# Mutating a minibinder against the core-binding domain of y4rA

The target is the core-binding (CB) domain of the putative integrase/recombinase y4rA from Sinorhizobium fredii.

Target sequence: SAVEQHVQAYERHLRDARALSRQTIINYRPVVRDFLSFRFGDGEISLAQLRAADVTDFVQKKVSRLNMRRAKIVTTALRSFLSYAR

Starting minibinder, 79 residues: NKYDILADFITVFFAAAFKIKLINDKYGKGTPEAKKRIKKVIKQGRKDLKKVVEKHKDSDPEAQAKLVDLVEEFKKKFN

Structure prediction before any mutation:
């Protein structure tokens, strides 16, 4: 799928360009998958279309189920993905 | 660029939203105790957002349009 293709490219970036550990990649990958699925569903992925509301809507959906540790992981993973997307 | 702006915004918004969640869990949503503490969280969030705006204010015009967008979104979600 388009989501899975973008997730795989991001994972290669984390591994090859950033040399992040396997455990870090395992923690970040599902966050990015969930975010892209939330925003784009089964449709085309267009990172250029991302807006502040996409972030706030996703965060508000997720925040009720997170403890502090997981909230930090979600925040860091999304930041990492957006820095990669540039 | 706009992705760096969105990345910084995530940090500010997530911190505020999570703190509000914790306050509501502890004191009860809608109580005077929760409202007082949430007001302080939003005030700090505005200060943090101002720092993001200052960091990126000299960016290209597309990025500047995104700064306006995120300021309006923050206001929408916390007013």
């Amino acid at each position: 799928s388009a989501v899975e293709q973008h997730v795989q490219a991001y994972e290669r970036h984390l591994r090859d360009a950033r040399a992040l550990s396997r455990q870090t990649i395992i923690n970040y990958r599902p966050v990015v998958r969930d975010f892209l699925s939330f925003r784009f569903g089964d449709g085309e992925i267009s990172l250029a279309q991302l807006r502040a509301a996409d972030v706030t809507d996703f965060v508000q959906k997720k925040v009720s189920r997170l403890n502090m540790r997981r909230a930090k992981i979600v925040t860091t993973a999304l930041r990492s993905f957006l820095s990669y997307a540039r | 660029n706009k992705y760096d702006i969105l990345a910084d915004f995530i940090t500010v918004f997530f911190a505020a939203a999570f703190k509000i969640k914790l306050i509501n869990d502890k004191y009860g949503k809608g109580t005077p105790e929760a409202k007082k503490r949430i007001k302080k969280v939003i005030k700090q969030g505005r200060k943090d957002l101002k720092k993001v705006v200052e960091k990126h204010k000299d960016s290209d015009p597309e990025a500047q349009a995104k700064l306006v967008d995120l300021v309006e979104e923050f206001k929408k979600k916390f007013n």

The site is mostly helical. Binder helix 1 lies along a hydrophobic surface that includes target V55, V59, L78 and L82, reaching loop residues L50 and L66 at either end. Binder helix 3 meets a more polar stretch around target R51, T56, D57 and Q60.

All structures and binding effects described here come from computational prediction, not laboratory measurement. Each variant makes one mutation in the running best, initially the starting design.

## F18Y

Binder F18, in helix 1, rests against target V63, L66, N67, M68 and A71. With tyrosine here, predicted binding is essentially unchanged. Y18 hydrogen-bonds to the target M68 backbone, but both it and binder K21 lose contact with target L66. Gain and loss may cancel, and F18 stays.

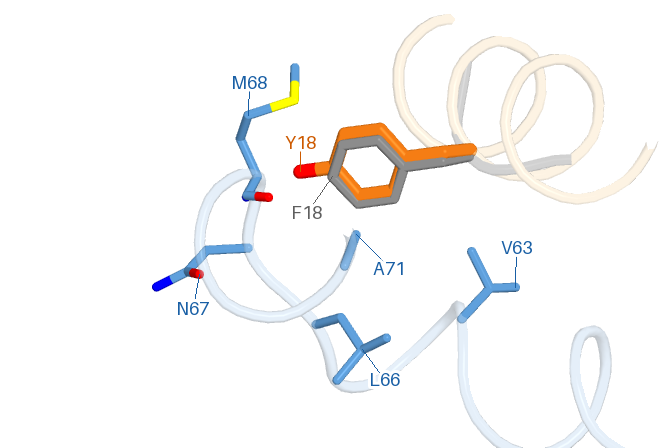
F18Y beside target V63, L66, N67, M68 and A71, with the old side chain gray, the new one orange and target residues blue. Only one of the repeated predictions is pictured each time, with dashes for its possible hydrogen bonds; the text goes by what most predictions agree on, which may be fewer bonds.

## T31S

Binder T31 occupies a loop and has no persistent target contact. Serine performs about as well in silico and is not adopted. It too makes no lasting contact, which probably explains the tolerance.

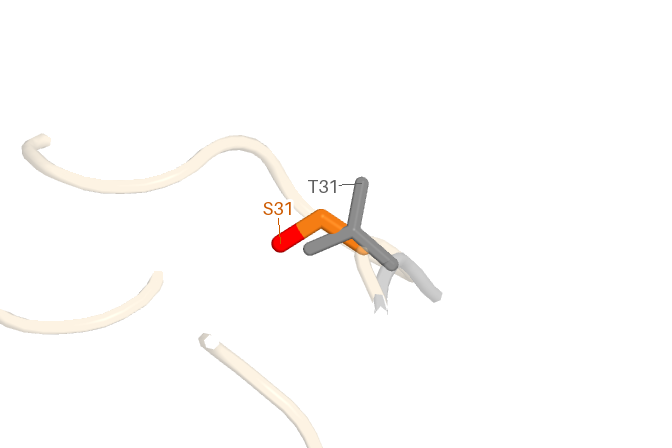
T31S, with no target residue near enough to draw.

## Y3W

Early in helix 1, binder Y3 touches target L47, L82, A85 and R86 and hydrogen-bonds to the L47 and A48 backbones. Tryptophan reduces predicted binding, so Y3 remains. W3 adds packing against target A48 and L50 but loses the hydrogen bonds, while binder K2, L6 and A7 also shed contacts. The larger ring may unsettle this end of the helix.

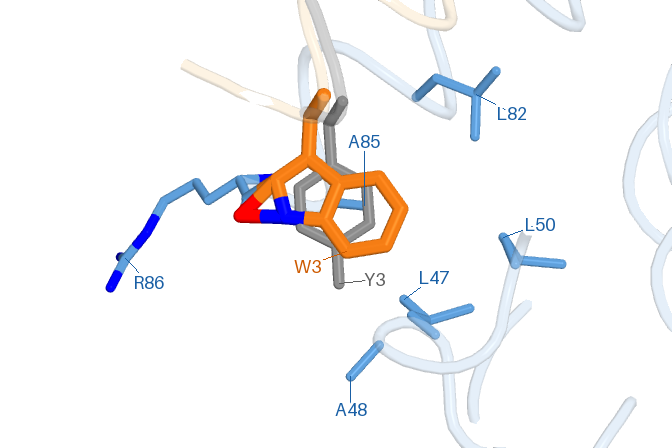
Y3W among target L47, A48, L50, L82, A85 and R86.

## A7G

Binder A7, in helix 1, lies against target R79 and L82, and its backbone hydrogen-bonds to R79. Glycine leaves predicted binding about level, and alanine is retained. The hydrogen bond survives without the packing, suggesting that the methyl group contributes little.

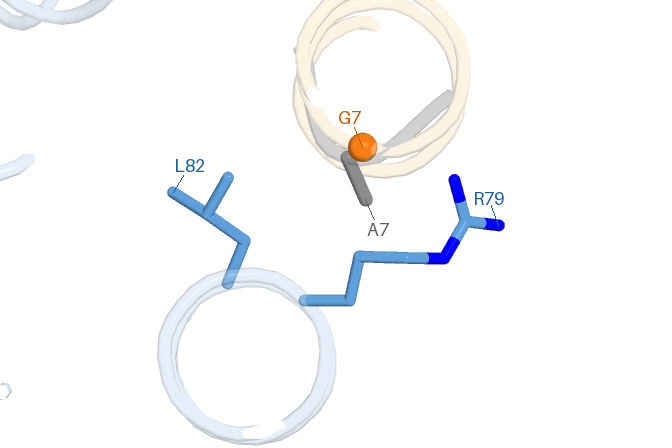
A7G next to target R79 and L82.

## L6A

Binder L6, in helix 1, nestles against target L50, R51 and A52. Shortening it to alanine sharply reduces predicted binding. A6 has no stable target contact, and binder K2 and Y3 lose their hydrogen bonds to target A48. Leucine, which is kept, probably anchors this region with its hydrophobic bulk.

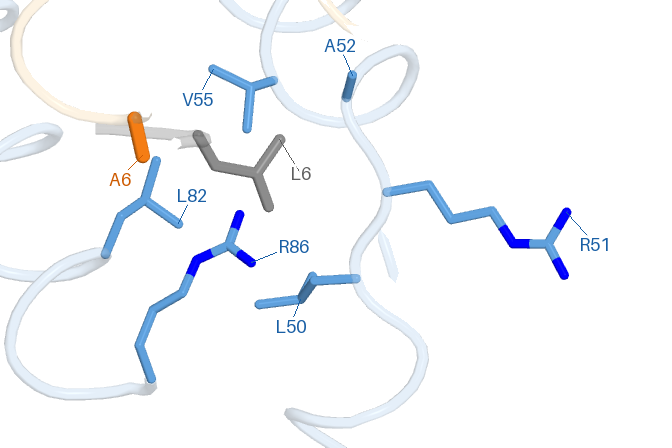
L6A with target L50, R51, A52, V55, L82 and R86.

## L70I

In helix 3, binder L70 only grazes target A52. The isoleucine variant outperforms the starting design in silico and becomes the running best. I70 and binder D69 now pack against A52, while binder K66 gains a hydrogen bond to the target L50 backbone and binder K77 to target Q60. Branching nearer the backbone may seat helix 3 more snugly.

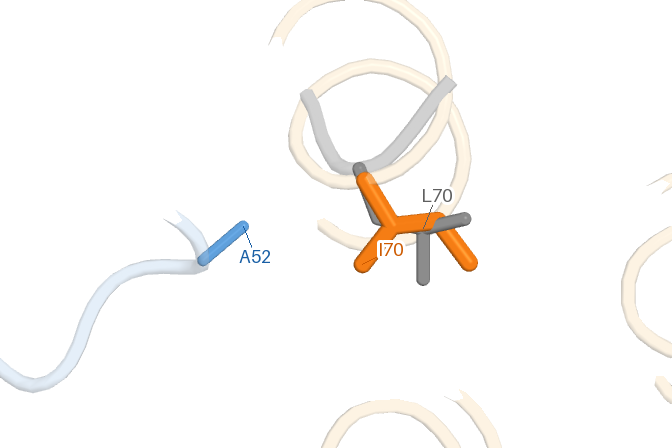
L70I beside target A52.

## D69Y

Binder D69, in helix 3, forms a salt bridge with target R51, touches A52 and hydrogen-bonds to its backbone. Tyrosine underperforms in silico and is set aside. Y69 merely brushes target A52, and the recently gained contacts of binder K66, I70 and K77 disappear. A bulky ring seems to fit poorly where the short carboxylate sat.

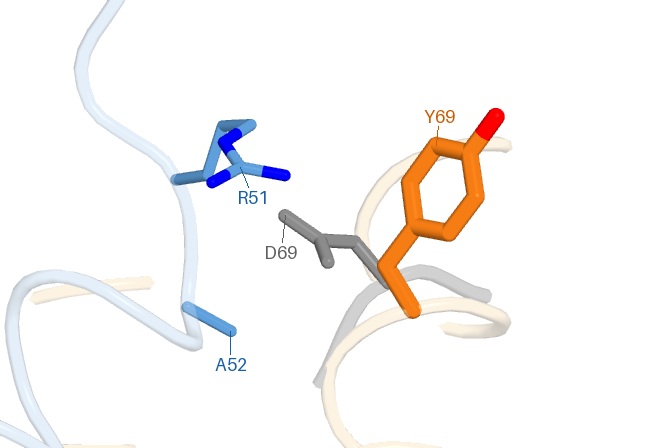
D69Y facing target R51 and A52.

## Y3E

Glutamate now replaces binder Y3, which spans target L47, A48, L82, A85 and R86. Predicted binding is roughly unchanged, and tyrosine stays. E3 only skims target R86, and other helix 1 contacts rearrange, with binder I10 gaining target V59 and R79 but losing T75. The tyrosine's hydrogen bonds thus appear dispensable, making bulk the likelier problem with tryptophan.

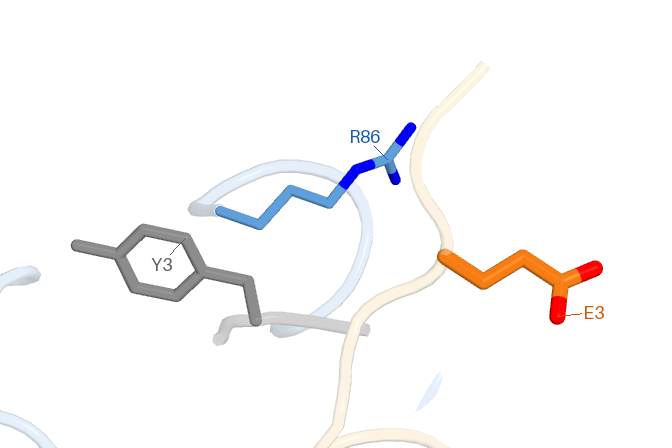
Y3E near target R86, with the old binder superimposed on the new pose.

## F9M

Binder F9, in helix 1, covers target A52, V55 and T56. Predicted binding is greatly reduced by methionine, which is rejected. M9 reaches only T56, and binder K77 loses its hydrogen bond to target Q60. A flexible chain apparently cannot replace the broad aromatic face.

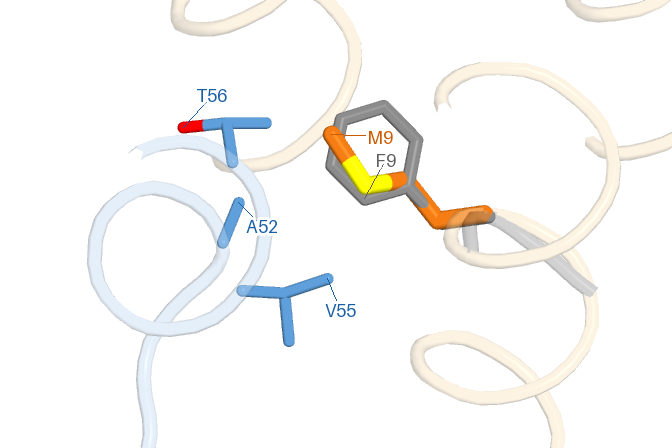
F9M against target A52, V55 and T56.

## K77Q

Late in helix 3, binder K77 contacts target T56, hydrogen-bonds to Q60 and forms a salt bridge with D57. Glutamine roughly matches it in silico and is not carried forward. Q77 hydrogen-bonds to target T56 and Q60, which may offset the missing salt bridge.

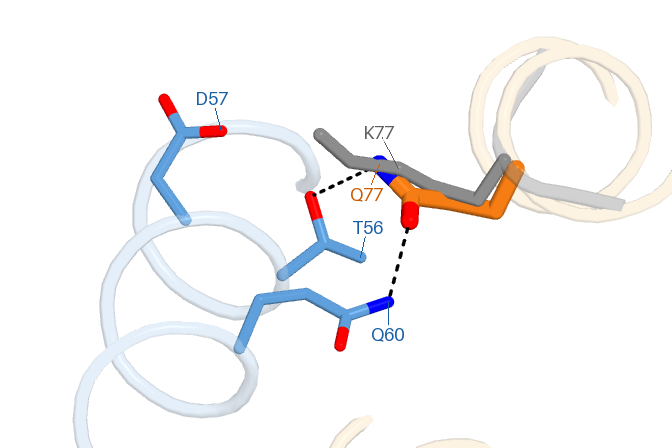
K77Q with target T56, D57 and Q60.

## E73R

Binder E73, in helix 3, lies across target A52, A53 and T56 and hydrogen-bonds to T56, close to the like charge of target D57. Arginine underperforms by a wide margin in silico, so E73 stays. R73 keeps the packing and hydrogen bond and even pairs with D57, but binder D69 loses its salt bridge to target R51. The added positive charge may disturb the surrounding polar network.

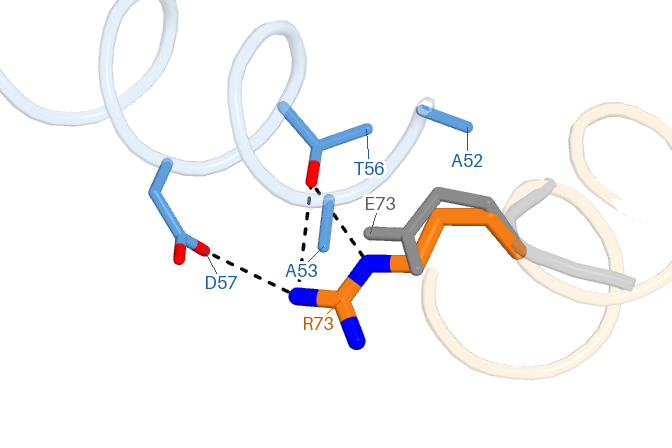
E73R alongside target A52, A53, T56 and D57.

## D4Q

Binder D4, in helix 1, forms a salt bridge with target R86. Glutamine makes little difference to predicted binding and is not kept. Q4 hydrogen-bonds to target S83 instead, and other helix 1 contacts shift, suggesting that the salt bridge is replaceable.

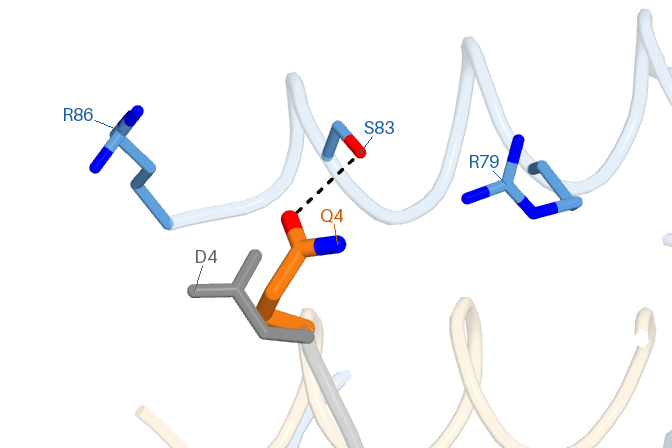
D4Q near target R79, S83 and R86.

## E73F

Phenylalanine next replaces binder E73 over target A52, A53 and T56. Predicted binding falls steeply, and the running best stands. F73 preserves the packing but cannot hydrogen-bond to T56, and binder F14 shifts from target V59, L66 and V74 toward M68 and K72. Since arginine kept that hydrogen bond, added bulk or lost negative charge is the likelier shared cause.

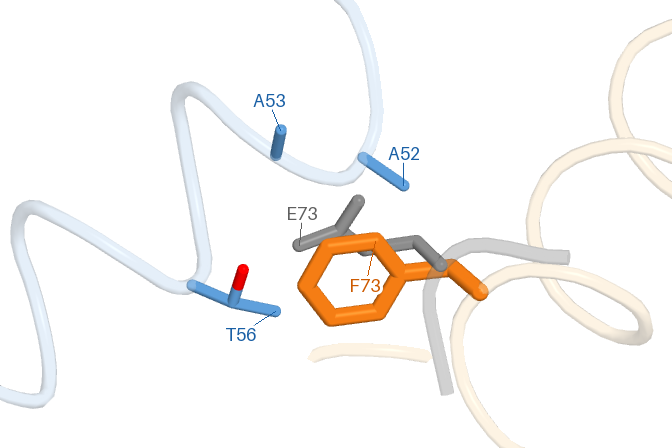
E73F over target A52, A53 and T56.

## F9V

Valine takes the place of binder F9, whose ring meets target A52, V55 and T56. This variant strongly underperforms in silico and is discarded. V9 scarcely reaches T56, and binder K66 and D69 lose their polar links to target L50 and R51. As with methionine, hydrophobicity without the ring's shape appears insufficient.

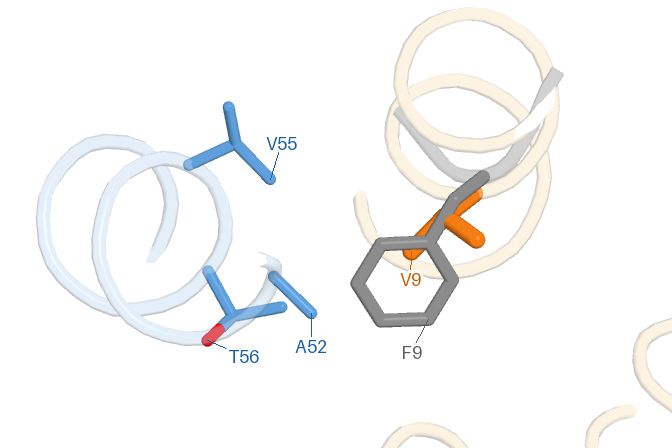
F9V facing target A52, V55 and T56.

## F14M

Binder F14, midway along helix 1, sits among target V59, L66, A71 and V74. Methionine improves predicted binding and joins I70 in the running best. M14 retains V59, L66 and V74 but not A71, and binder D69 loses its salt bridge to target R51. These contacts do not explain the gain, though a flexible chain may fit this hydrophobic patch with less strain.

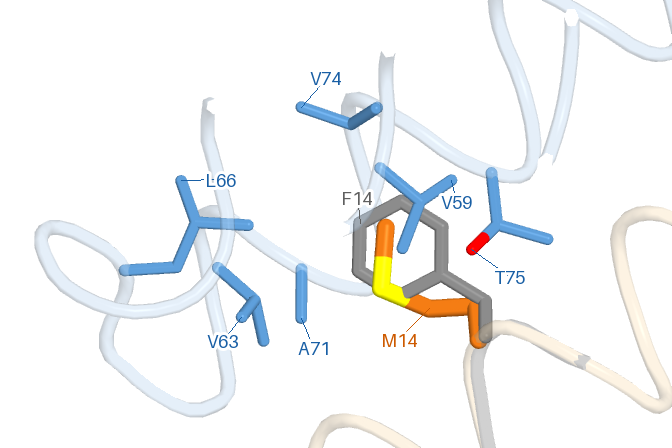
F14M among target V59, V63, L66, A71, V74 and T75.

## E73H

Binder E73 still contacts target A52, A53 and T56 when histidine is substituted. Predicted binding is reduced, and glutamate remains. H73 keeps the packing without the hydrogen bond to T56. Together, the substitutions here suggest a preference for glutamate's charge or shape.

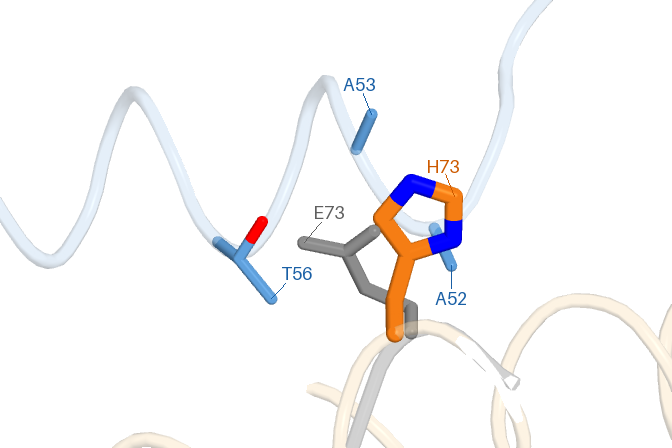
E73H beside target A52, A53 and T56.

## F78L

Binder F78, at the end of helix 3, makes no sustained target contact. Leucine leaves predicted binding about the same and is not adopted. Although binder K77 gains a hydrogen bond to target T56, L78 stays off the interface, the likely reason it matters little.

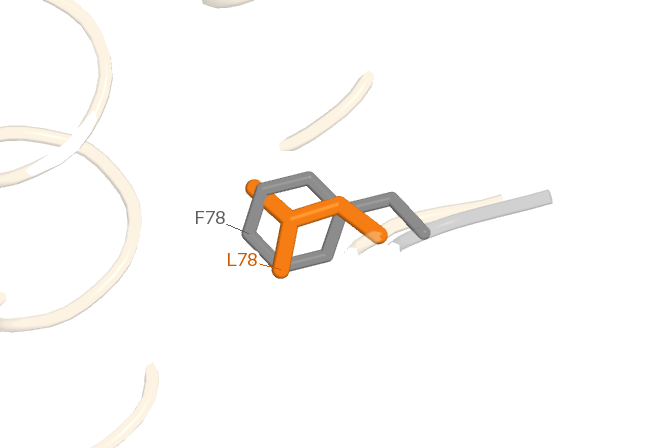
F78L, with no target residue close enough to show.

## K66M

Binder K66, in helix 3, hydrogen-bonds to the target L50 backbone. The methionine variant is on a par with the running best in silico, so lysine stays. M66 lightly touches target L50, R51 and A52, while binder D69 regains its salt bridge to R51, perhaps compensating for the lost hydrogen bond.

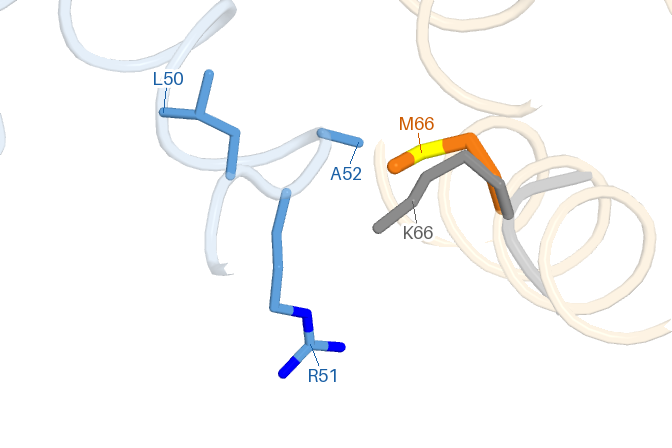
K66M near target L50, R51 and A52.

## The design with L70I and F14M

The overall best carries L70I and F14M. It far outperforms the starting design in silico, and its interface is predicted with confidence.

Final sequence: NKYDILADFITVFMAAAFKIKLINDKYGKGTPEAKKRIKKVIKQGRKDLKKVVEKHKDSDPEAQAKLVDIVEEFKKKFN

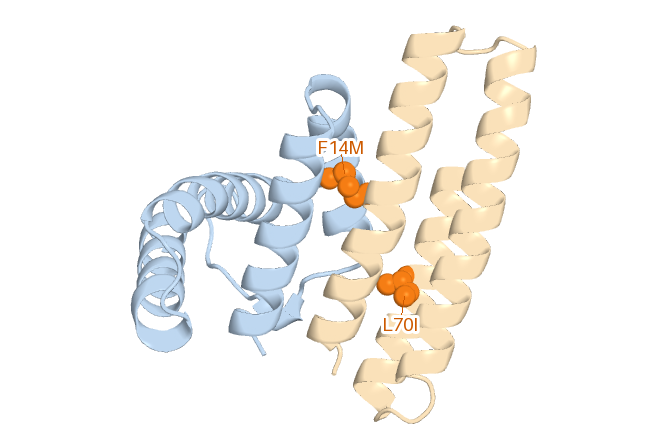
The final complex, with the target pale blue, the binder pale orange and the side chains changed by F14M and L70I as orange spheres.

## What this target wants from a binder

The predictions favor a closely fitted hydrophobic face on binder helix 1: leucine at 6 against target L50, phenylalanine at 9 over target A52, V55 and T56, and methionine at 14 among target V59, L66 and V74. Binder D8, I10, T11 and F13 also line the interface but are untested.

On helix 3, they favor aspartate at 69, isoleucine at 70 and glutamate at 73, clustered around target A52. Binder positions 4, 7, 18, 66 and 77 tolerate the substitutions tried, and position 3 accepts glutamate.

The predictions argue against shrinking binder L6, removing the F9 ring, placing tryptophan at 3, or exchanging the acids at 69 and 73 for bulkier residues. A new salt bridge alone is a poor guide: arginine at 73 gains one while predicted binding drops sharply.